# Mutations in a minibinder against a Bacillaceae DUF3168 domain-containing protein

Target, a DUF3168 domain-containing protein from Bacillaceae: MMNLLKYLFTLLSQAQKPVYFEQAPEKDSITLAPPKFPYIVFKLPDSLNVENDRQDYSLIIDIWDNRTDTTALENLTSQVDKLLYRLRVTDMNQFLMFERENRLMIPDEDTSIKRRQLQYTVKQYER

Starting binder: SSYELEDAEVFYDELKDKWYFIVDAGGLYELNPEYTFKTKKKAIKAAKRAVKNAKKVVEEENANQ

Predicted structure:
């Protein structure tokens, strides 16, 4: 059975930016410095058993940056979306379908911090 | 293929002929694609260092709360 977390880490890393699960730490464990902007955080906050052999996961991806000019952040957000948009993945025991639900700009209390959010449903069909 | 360590997993990317790793230690989960390695041995060494650092980072964060 495919490990969804490992798959998502590997897939998102194709954007060539640091990837964290659930939250970014105060210090990156590889560099011992704060996470280098821009960086990607993904979450799997809930799941729902929809039918026999089908489970739906919510996938939330935040892309964080600190640059005043947000052009690069928008391009990175599009690049990440392109990795996941209508993606279908098959292995011997399951089939995954990615459905894009939303793309949002989320303001932060610290106006120097920029955040873009992508939301997907990941439909898992097991045999 | 992959190689499991305590609190990390080391992977080989056949297309790029490079090794990388995922840290899974003390509630800290990360992959940093800037840190890839030519050999499995170098990746294992780097992963072990990153695991040690991750545990220290988590301890420091808990102590500051």
């Amino acid at each position: 059975m495919m490990n969804l977390l490992k798959y998502l880490f590997t897939l998102l890393s194709q954007a060539q930016k640091p990837v964290y699960f659930e939250q970014a730490p105060e210090k990156d464990s590889i560099t011992l410095a704060p996470p280098k902007f821009p960086y990607i955080v993904f979450k799997l906050p809930d799941s729902l058993n929809v039918e026999n052999d089908r489970q739906d996961y919510s996938l939330i991806i935040d892309i964080w940056d600190n640059r005043t000019d947000t052009t690069a952040l928008e391009n990175l957000t599009s690049q990440v979306d392109k990795l996941l948009y209508r993606l279908r993945v098959t292995d011997m025991n399951q089939f995954l379908m990615f459905e894009r639900e939303n793309r949002l700009m989320i303001p932060d209390e610290d106006t120097s911090i920029k955040r873009r959010q992508l939301q997907y449903t990941v439909k898992q069909y097991e045999r | 293929s992959s190689y499991e360590l305590e609190d990390a997993e080391v992977f080989y990317d056949e297309l790029k002929d490079k090794w990388y790793f995922i840290v899974d230690a003390g509630g800290l989960y990360e992959l940093n694609p800037e840190y890839t390695f030519k050999t499995k041995k170098k990746a294992i060494k780097a992963a072990k260092r990153a695991v040690k650092n991750a545990k220290k980072v988590v301890e420091e964060e808990n102590a500051n709360q």

All structures and outcomes described here were computed, and none was measured in an experiment.

## Design 1: A54T

A54T, in the binder's helix, was predicted to destabilize the complex. Ala54 only grazed target Ser29, and threonine did no more. Nearby contacts shifted: binder Leu28 lost Ser29, and binder Tyr35 traded target Thr31 for Asp28. A branched side chain may have been awkward to fit here, so the starting design remained the parent.

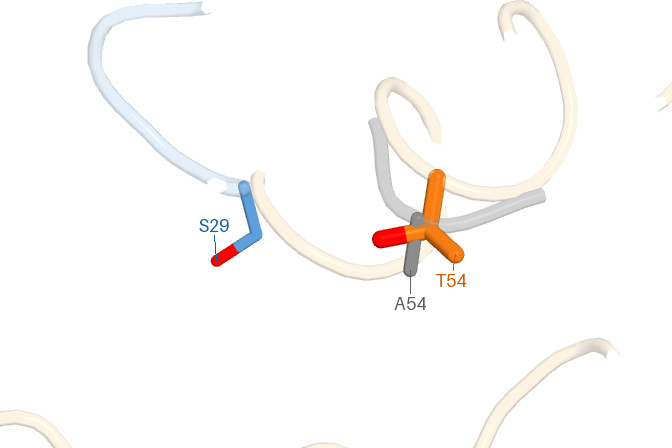
A54T beside target Ser29, with the old side chain in gray, the new one in orange and target residues in blue. In every panel, a dashed line is a polar contact in that particular model; only those that persist from model to model count as bonds in the text.

## Design 2: L31A

The prediction for L31A, in the binder's fourth strand, was a less stable complex. Leu31 had rested against target Phe9 and Ser13 while its backbone hydrogen-bonded to that of target Val19. Alanine kept the backbone bond but reached neither helix residue. The lost hydrophobic packing was the likely cost, and leucine stayed.

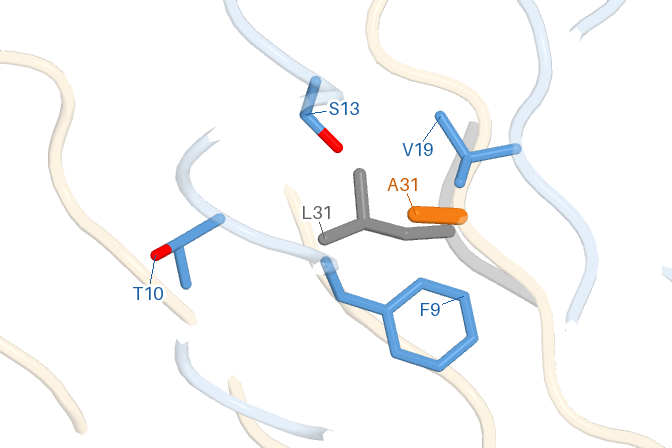
L31A with target Phe9, Thr10, Ser13 and Val19.

## Design 3: P33A

P33A was also predicted to destabilize the complex. Pro33, in the loop after the fourth strand, had lain against target Gln16 and Lys17, whereas alanine touched Ser13 and Gln16. Proline restricts the backbone as well as offering a nonpolar ring, so the loop may have lost some of its shape. The mutation was dropped.

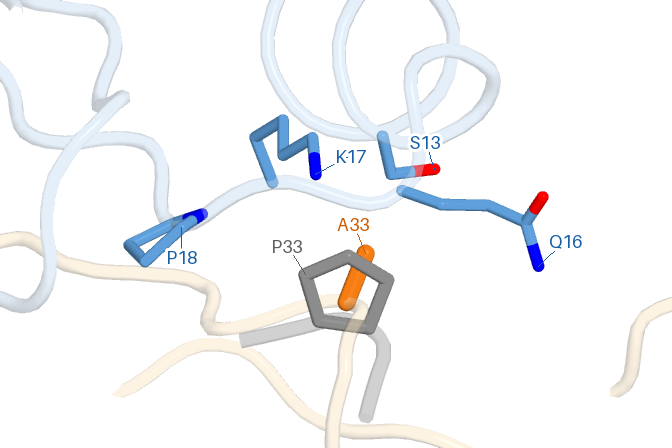
P33A with target Ser13, Gln16, Lys17 and Pro18.

## Design 4: P33T

Threonine at the same position, P33T, gave a predicted destabilization too. This design could not be placed reliably on the target, so what became of the contacts with Gln16 and Lys17 was unclear. Both alanine and threonine falling short suggested that proline's ring mattered in itself, and Pro33 was retained.

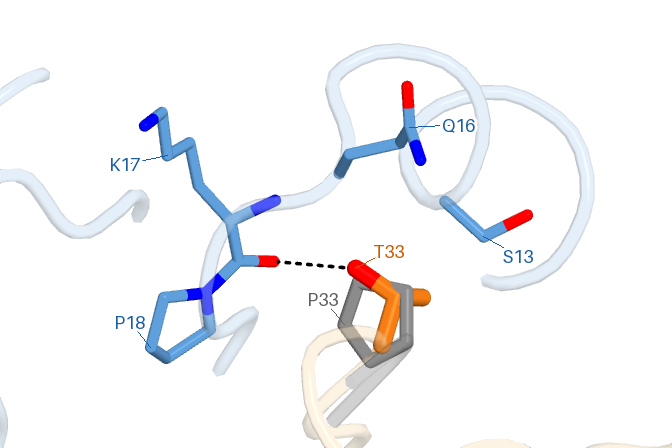
P33T with target Ser13, Gln16, Lys17 and Pro18.

## Design 5: E30Q

E30Q, in the fourth strand, was predicted to stabilize the complex. Glu30 had hydrogen-bonded to the side chain and backbone of target Ser29, but it also held a negative charge close to target Asp28. Glutamine kept the bonds to Ser29 and the contact with target Tyr20, gave up contact with Ile30, and formed a hydrogen bond to Asp28.

An amide is about the size of a carboxylate, but it is neutral and can donate hydrogen bonds. The swap probably turned a repulsion into an attraction with little change of shape. This design became the parent.

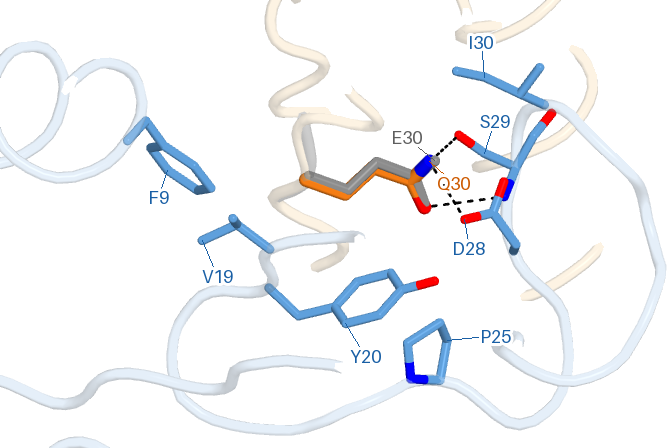
E30Q with target Phe9, Val19, Tyr20, Pro25, Asp28, Ser29 and Ile30.

## Design 6: Y20W+Y29K+E61R

Together, Y20W+Y29K+E61R left the predicted stability about the same. In the binder's third strand, Tyr20 had only skimmed target Thr10, while tryptophan lay against Thr10 and Ser13. In the fourth strand, Lys29 preserved tyrosine's contacts with target Phe9 and Phe21, including the backbone hydrogen bond to Phe21.

In the helix, Glu61 had hydrogen-bonded to the backbone of target Glu26 despite their like charges. Arginine removed both the bond and the repulsion, and only brushed Gln23, Pro25 and Glu26. Gains and losses may have cancelled, and the parent was unchanged.

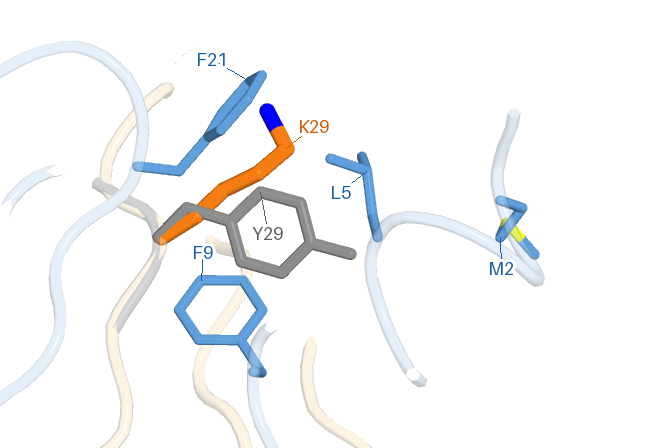
Y29K with target Met2, Leu5, Phe9 and Phe21.

## Design 7: E9D+K16R+N32A

A large destabilization was predicted for E9D+K16R+N32A, and no dependable bound arrangement emerged. In the parent, Glu9 in the second strand formed a salt bridge with target Lys6. Of the two binder loop residues, Lys16 hardly met target Gln16, and Asn32 sat against target Pro18. Aspartate's shorter reach or the loss of the asparagine could have mattered, but the effects could not be separated. All three mutations were discarded.

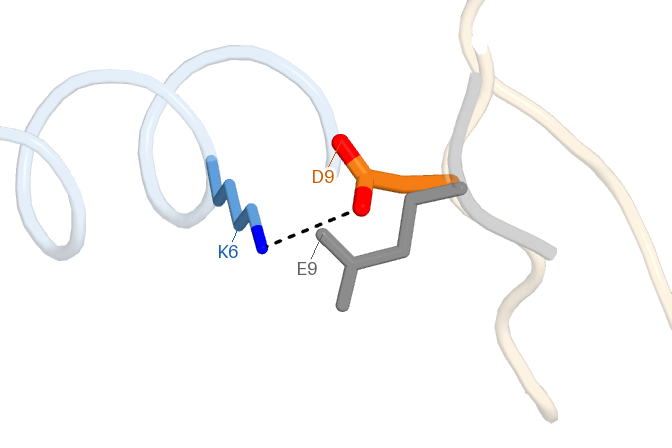
E9D beside target Lys6.

## Design 8: L31A

On the parent carrying Gln30, L31A was again predicted to destabilize the complex. This time alanine still touched target Phe9 and kept the backbone bond to Val19, but lost Ser13. A methyl group presumably covered too little of the target helix, and new contacts elsewhere, such as a hydrogen bond from binder Asn32 to target Asp28, did not compensate. Leu31 was kept.

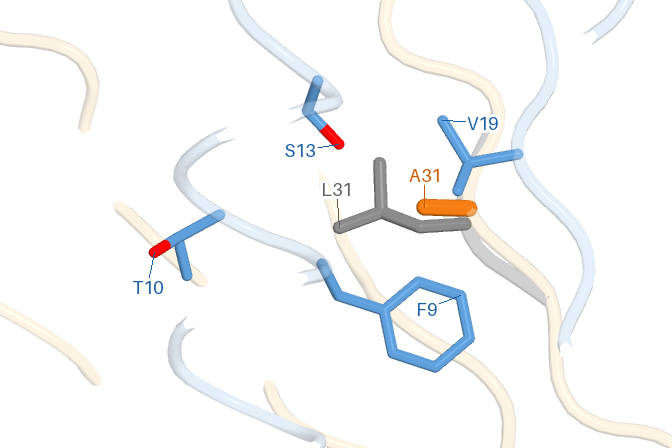
L31A with target Phe9, Thr10, Ser13 and Val19.

## Design 9: Q30L+P33Q+N53F

Q30L+P33Q+N53F was predicted to destabilize the complex severely, leaving its binding geometry uncertain. Leucine could not supply Gln30's side-chain hydrogen bonds to target Asp28 and Ser29. Glutamine removed the proline ring that lay against target Ser13, Gln16 and Lys17. In the binder's helix, phenylalanine replaced an asparagine that touched target Leu32 and hydrogen-bonded to the Ser29 backbone. Any of these could have contributed, and none was carried forward.

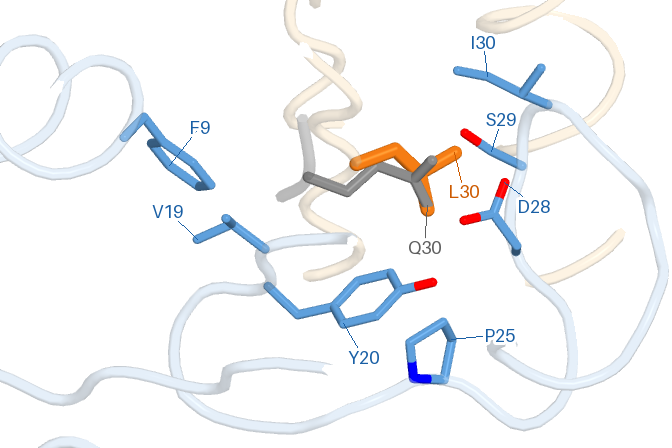
Q30L, with the variant laid onto the earlier design's pose, among target Phe9, Val19, Tyr20, Pro25, Asp28, Ser29 and Ile30.

## Design 10: E9R

Reversing a charge with E9R lowered the predicted stability of the complex. Glutamate's salt bridge to target Lys6 disappeared, and arginine made only glancing contact with Met2 and Lys6. Binder Asn32 also shifted from target Pro18 toward Asp28 and Ile30. The simplest reading was that Lys6 favored an acidic partner long enough to reach it, so Glu9 stayed.

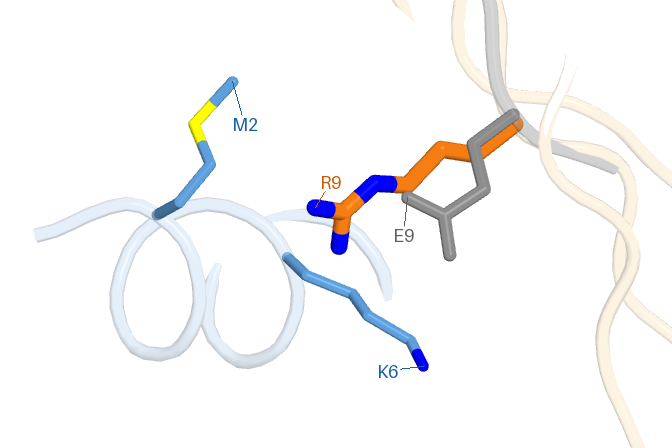
E9R with target Met2 and Lys6.

## Design 11: D7G+Y29K+E61R

With D7G+Y29K+E61R, the complex was predicted to become more stable. Binder position 7, in a loop, had no lasting contact with the target as either aspartate or glycine. Lys29 kept the backbone bond to target Phe21 and lay against Leu5 as well as Phe9 and Phe21, a role that lysine's long hydrocarbon stem can fill. Arg61 only grazed target Glu26, but no longer presented a like charge to it.

Relief of that repulsion, the wider packing and an easier turn at glycine were all plausible contributors. Design 6 shared two of these mutations but also carried Y20W, so the comparison isolated none of them. All three went into the new parent.

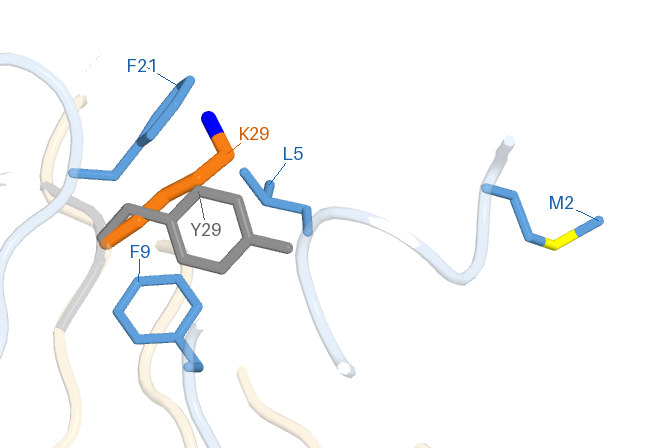
Y29K with target Met2, Leu5, Phe9 and Phe21.

## Design 12: L31A

L31A was predicted to destabilize this parent's complex as well. Alanine held on to target Phe9 and the Val19 backbone but again fell short of Ser13. The same result in three backgrounds, always with the backbone bond intact, pointed to the leucine side chain as the important feature, and it was retained.

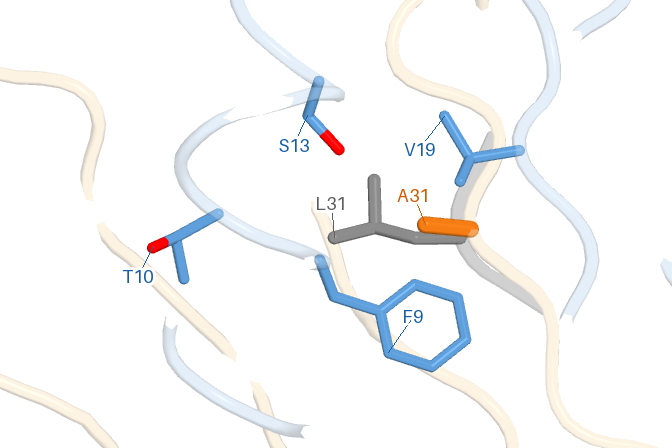
L31A with target Phe9, Thr10, Ser13 and Val19.

## Design 13: Y20W

On its own, Y20W led to a predicted loss of stability. In this parent, binder Tyr20 hydrogen-bonded to target Thr10. Tryptophan lay against Thr10 and Ser13 but made no such bond, and the larger ring apparently did not make up for it. Y20W might likewise have masked a gain in design 6, although tyrosine had lacked the bond in that parent. Tyr20 stayed.

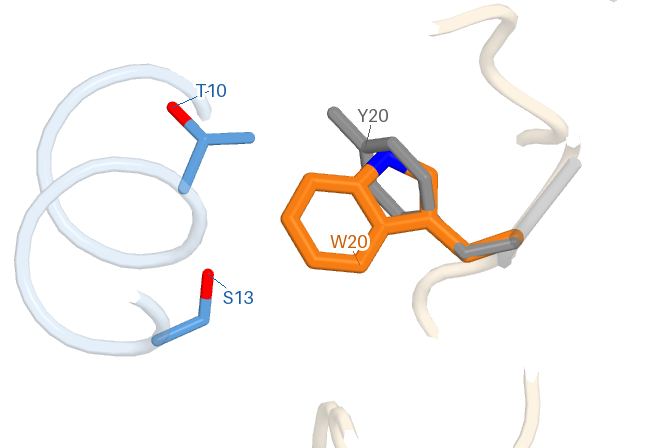
Y20W with target Thr10 and Ser13.

## Design 14: V57I

V57I, in the binder's helix, was predicted to stabilize the complex. Valine had touched target Lys27, and isoleucine extended that contact to Ser29 and Leu32 in the same target loop. One extra carbon probably filled spare room while preserving the branched, nonpolar character of the side chain. A salt bridge between binder Glu4 and target Lys6 also appeared elsewhere. This design became the parent.

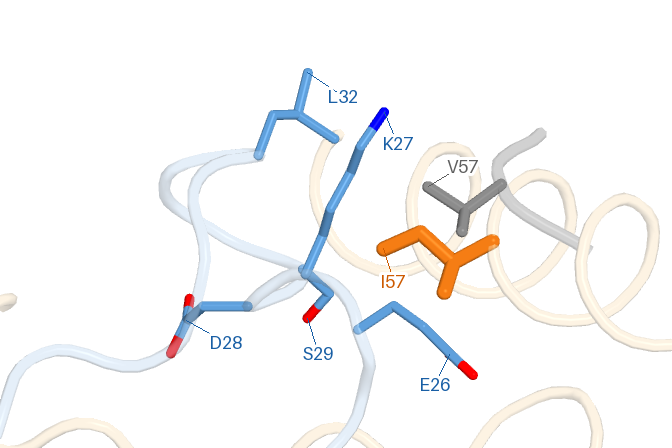
V57I with target Glu26, Lys27, Asp28, Ser29 and Leu32.

## Design 15: E9Y+Q30D+L31D

Predicted stability fell sharply with E9Y+Q30D+L31D, and the binder had no trustworthy placement on the target. Tyrosine could not replace Glu9's salt bridge to target Lys6. Aspartate at position 30 restored a negative charge where glutamine had bonded to target Asp28, and aspartate at 31 put a charge where leucine had covered target Phe9. Each looked chemically unfavorable, but their shares of the loss were unknown. The set was dropped.

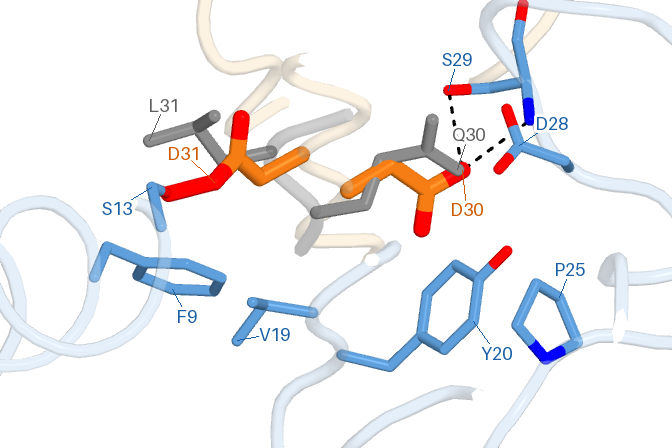
Q30D and L31D with target Phe9, Ser13, Val19, Tyr20, Pro25, Asp28 and Ser29.

## Design 16: A50L

A50L was predicted to destabilize the complex greatly. Ala50, in the helix, lay just at the edge of target Ser29 and Ile30. Leucine made firmer contact with Ile30, but binder Lys29 lost target Leu5, Asn32 lost Pro18, and Asn53 lost its packing against Ser29. Such scattered losses suggested that the bulkier side chain had disturbed the overall fit. Alanine was kept.

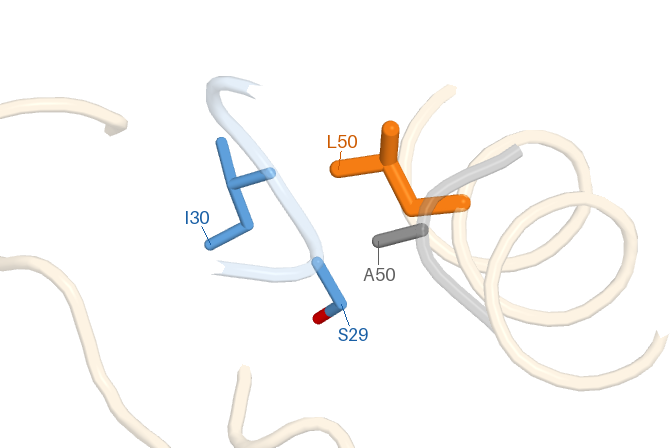
A50L with target Ser29 and Ile30.

## Design 17: Y35E

A less stable complex was predicted for Y35E, in the loop after the fourth strand. Tyrosine and glutamate both touched target Ile30 and Thr31, so the contacts alone did not explain the result. A broad aromatic ring may simply have been a better cover for isoleucine than a carboxylate, which is costly to shield from water. Tyr35 remained.

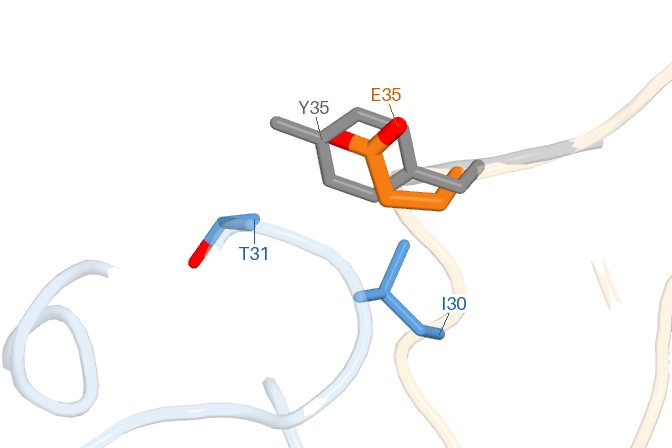
Y35E with target Ile30 and Thr31.

## Design 18: K29R

K29R made no appreciable difference to the predicted stability. Arginine kept the contacts with target Phe9 and Phe21 and the backbone bond to Phe21. It lost target Leu5, and the salt bridge from binder Glu4 to target Lys6 also disappeared, with little apparent cost. The position seemed to accept several side chains with enough carbon to lie against the two rings. The parent kept Lys29.

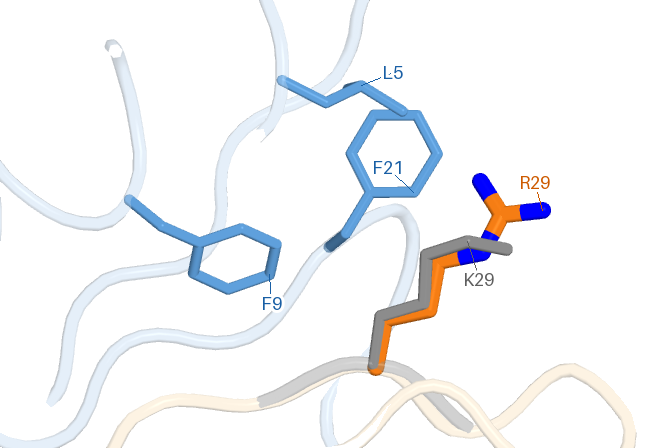
K29R with target Leu5, Phe9 and Phe21.

## Design 19: A54L

For A54L, the predicted destabilization was large. Like alanine, leucine barely reached target Ser29, and the only contact lost was the distant salt bridge from binder Glu4 to target Lys6, which hardly explained so big a drop. With threonine unfavorable and leucine much more so, extra bulk may have disturbed how the helix sat in the binder or against the target loop. Ala54 was retained.

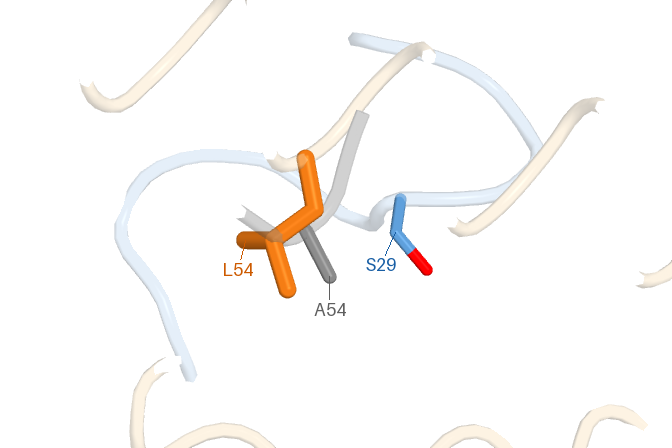
A54L beside target Ser29.

## The final design

The best design overall was design 14, which carried D7G+Y29K+E30Q+V57I+E61R. It was predicted to form a far more stable complex than the starting binder, and its interface was modelled with confidence. In this model, binder Arg61 formed a salt bridge with target Glu26, and binder Asn32 hydrogen-bonded to target Asp28.

Final binder: SSYELEGAEVFYDELKDKWYFIVDAGGLKQLNPEYTFKTKKKAIKAAKRAVKNAKKIVEERNANQ

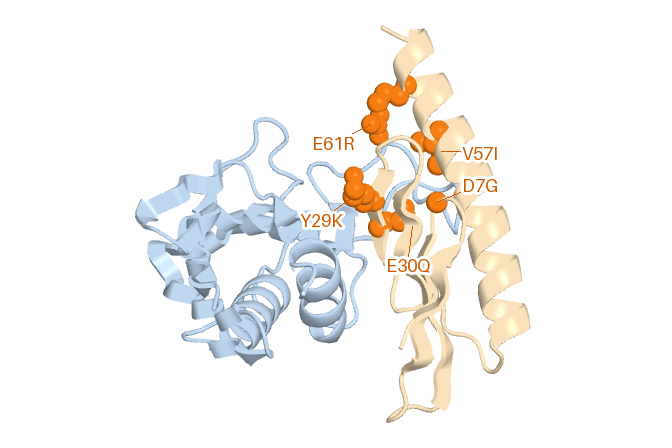
The whole final complex, with the target in pale blue, the binder in pale orange and side chains that differ from the start as orange spheres.

## What this target wants from a binder

The predictions favored an interface built around the binder's fourth strand, with positions 29 and 31 hydrogen-bonded to the backbone of target Phe21 and Val19. Position 31 did best with leucine covering target Phe9 and Ser13. Position 29 was more tolerant, with tyrosine, lysine and arginine all lying against Phe9 and Phe21. Between them, position 30 favored glutamine, a neutral hydrogen-bonding partner for target Asp28 and Ser29.

Around that strand, the models preferred proline at 33 against target Gln16 and Lys17, tyrosine at 35 over Ile30 and Thr31, glutamate at 9 opposite Lys6, and tyrosine at 20 near Thr10. In the helix, they favored isoleucine at 57 against the target loop from Lys27 to Leu32, with small alanines at 50 and 54. Asn53 and Arg61 made suitable polar contacts with Ser29 and Glu26, although neither position was tested alone.

The predictions argued against an acid beside target Asp28 or Ile30, a positive charge facing Lys6, trimming Leu31, replacing Pro33, and adding bulk at 50 or 54. A larger side chain helped at position 57, where there seemed to be room, but more contact at the mutated residue did not by itself mean a more stable predicted complex.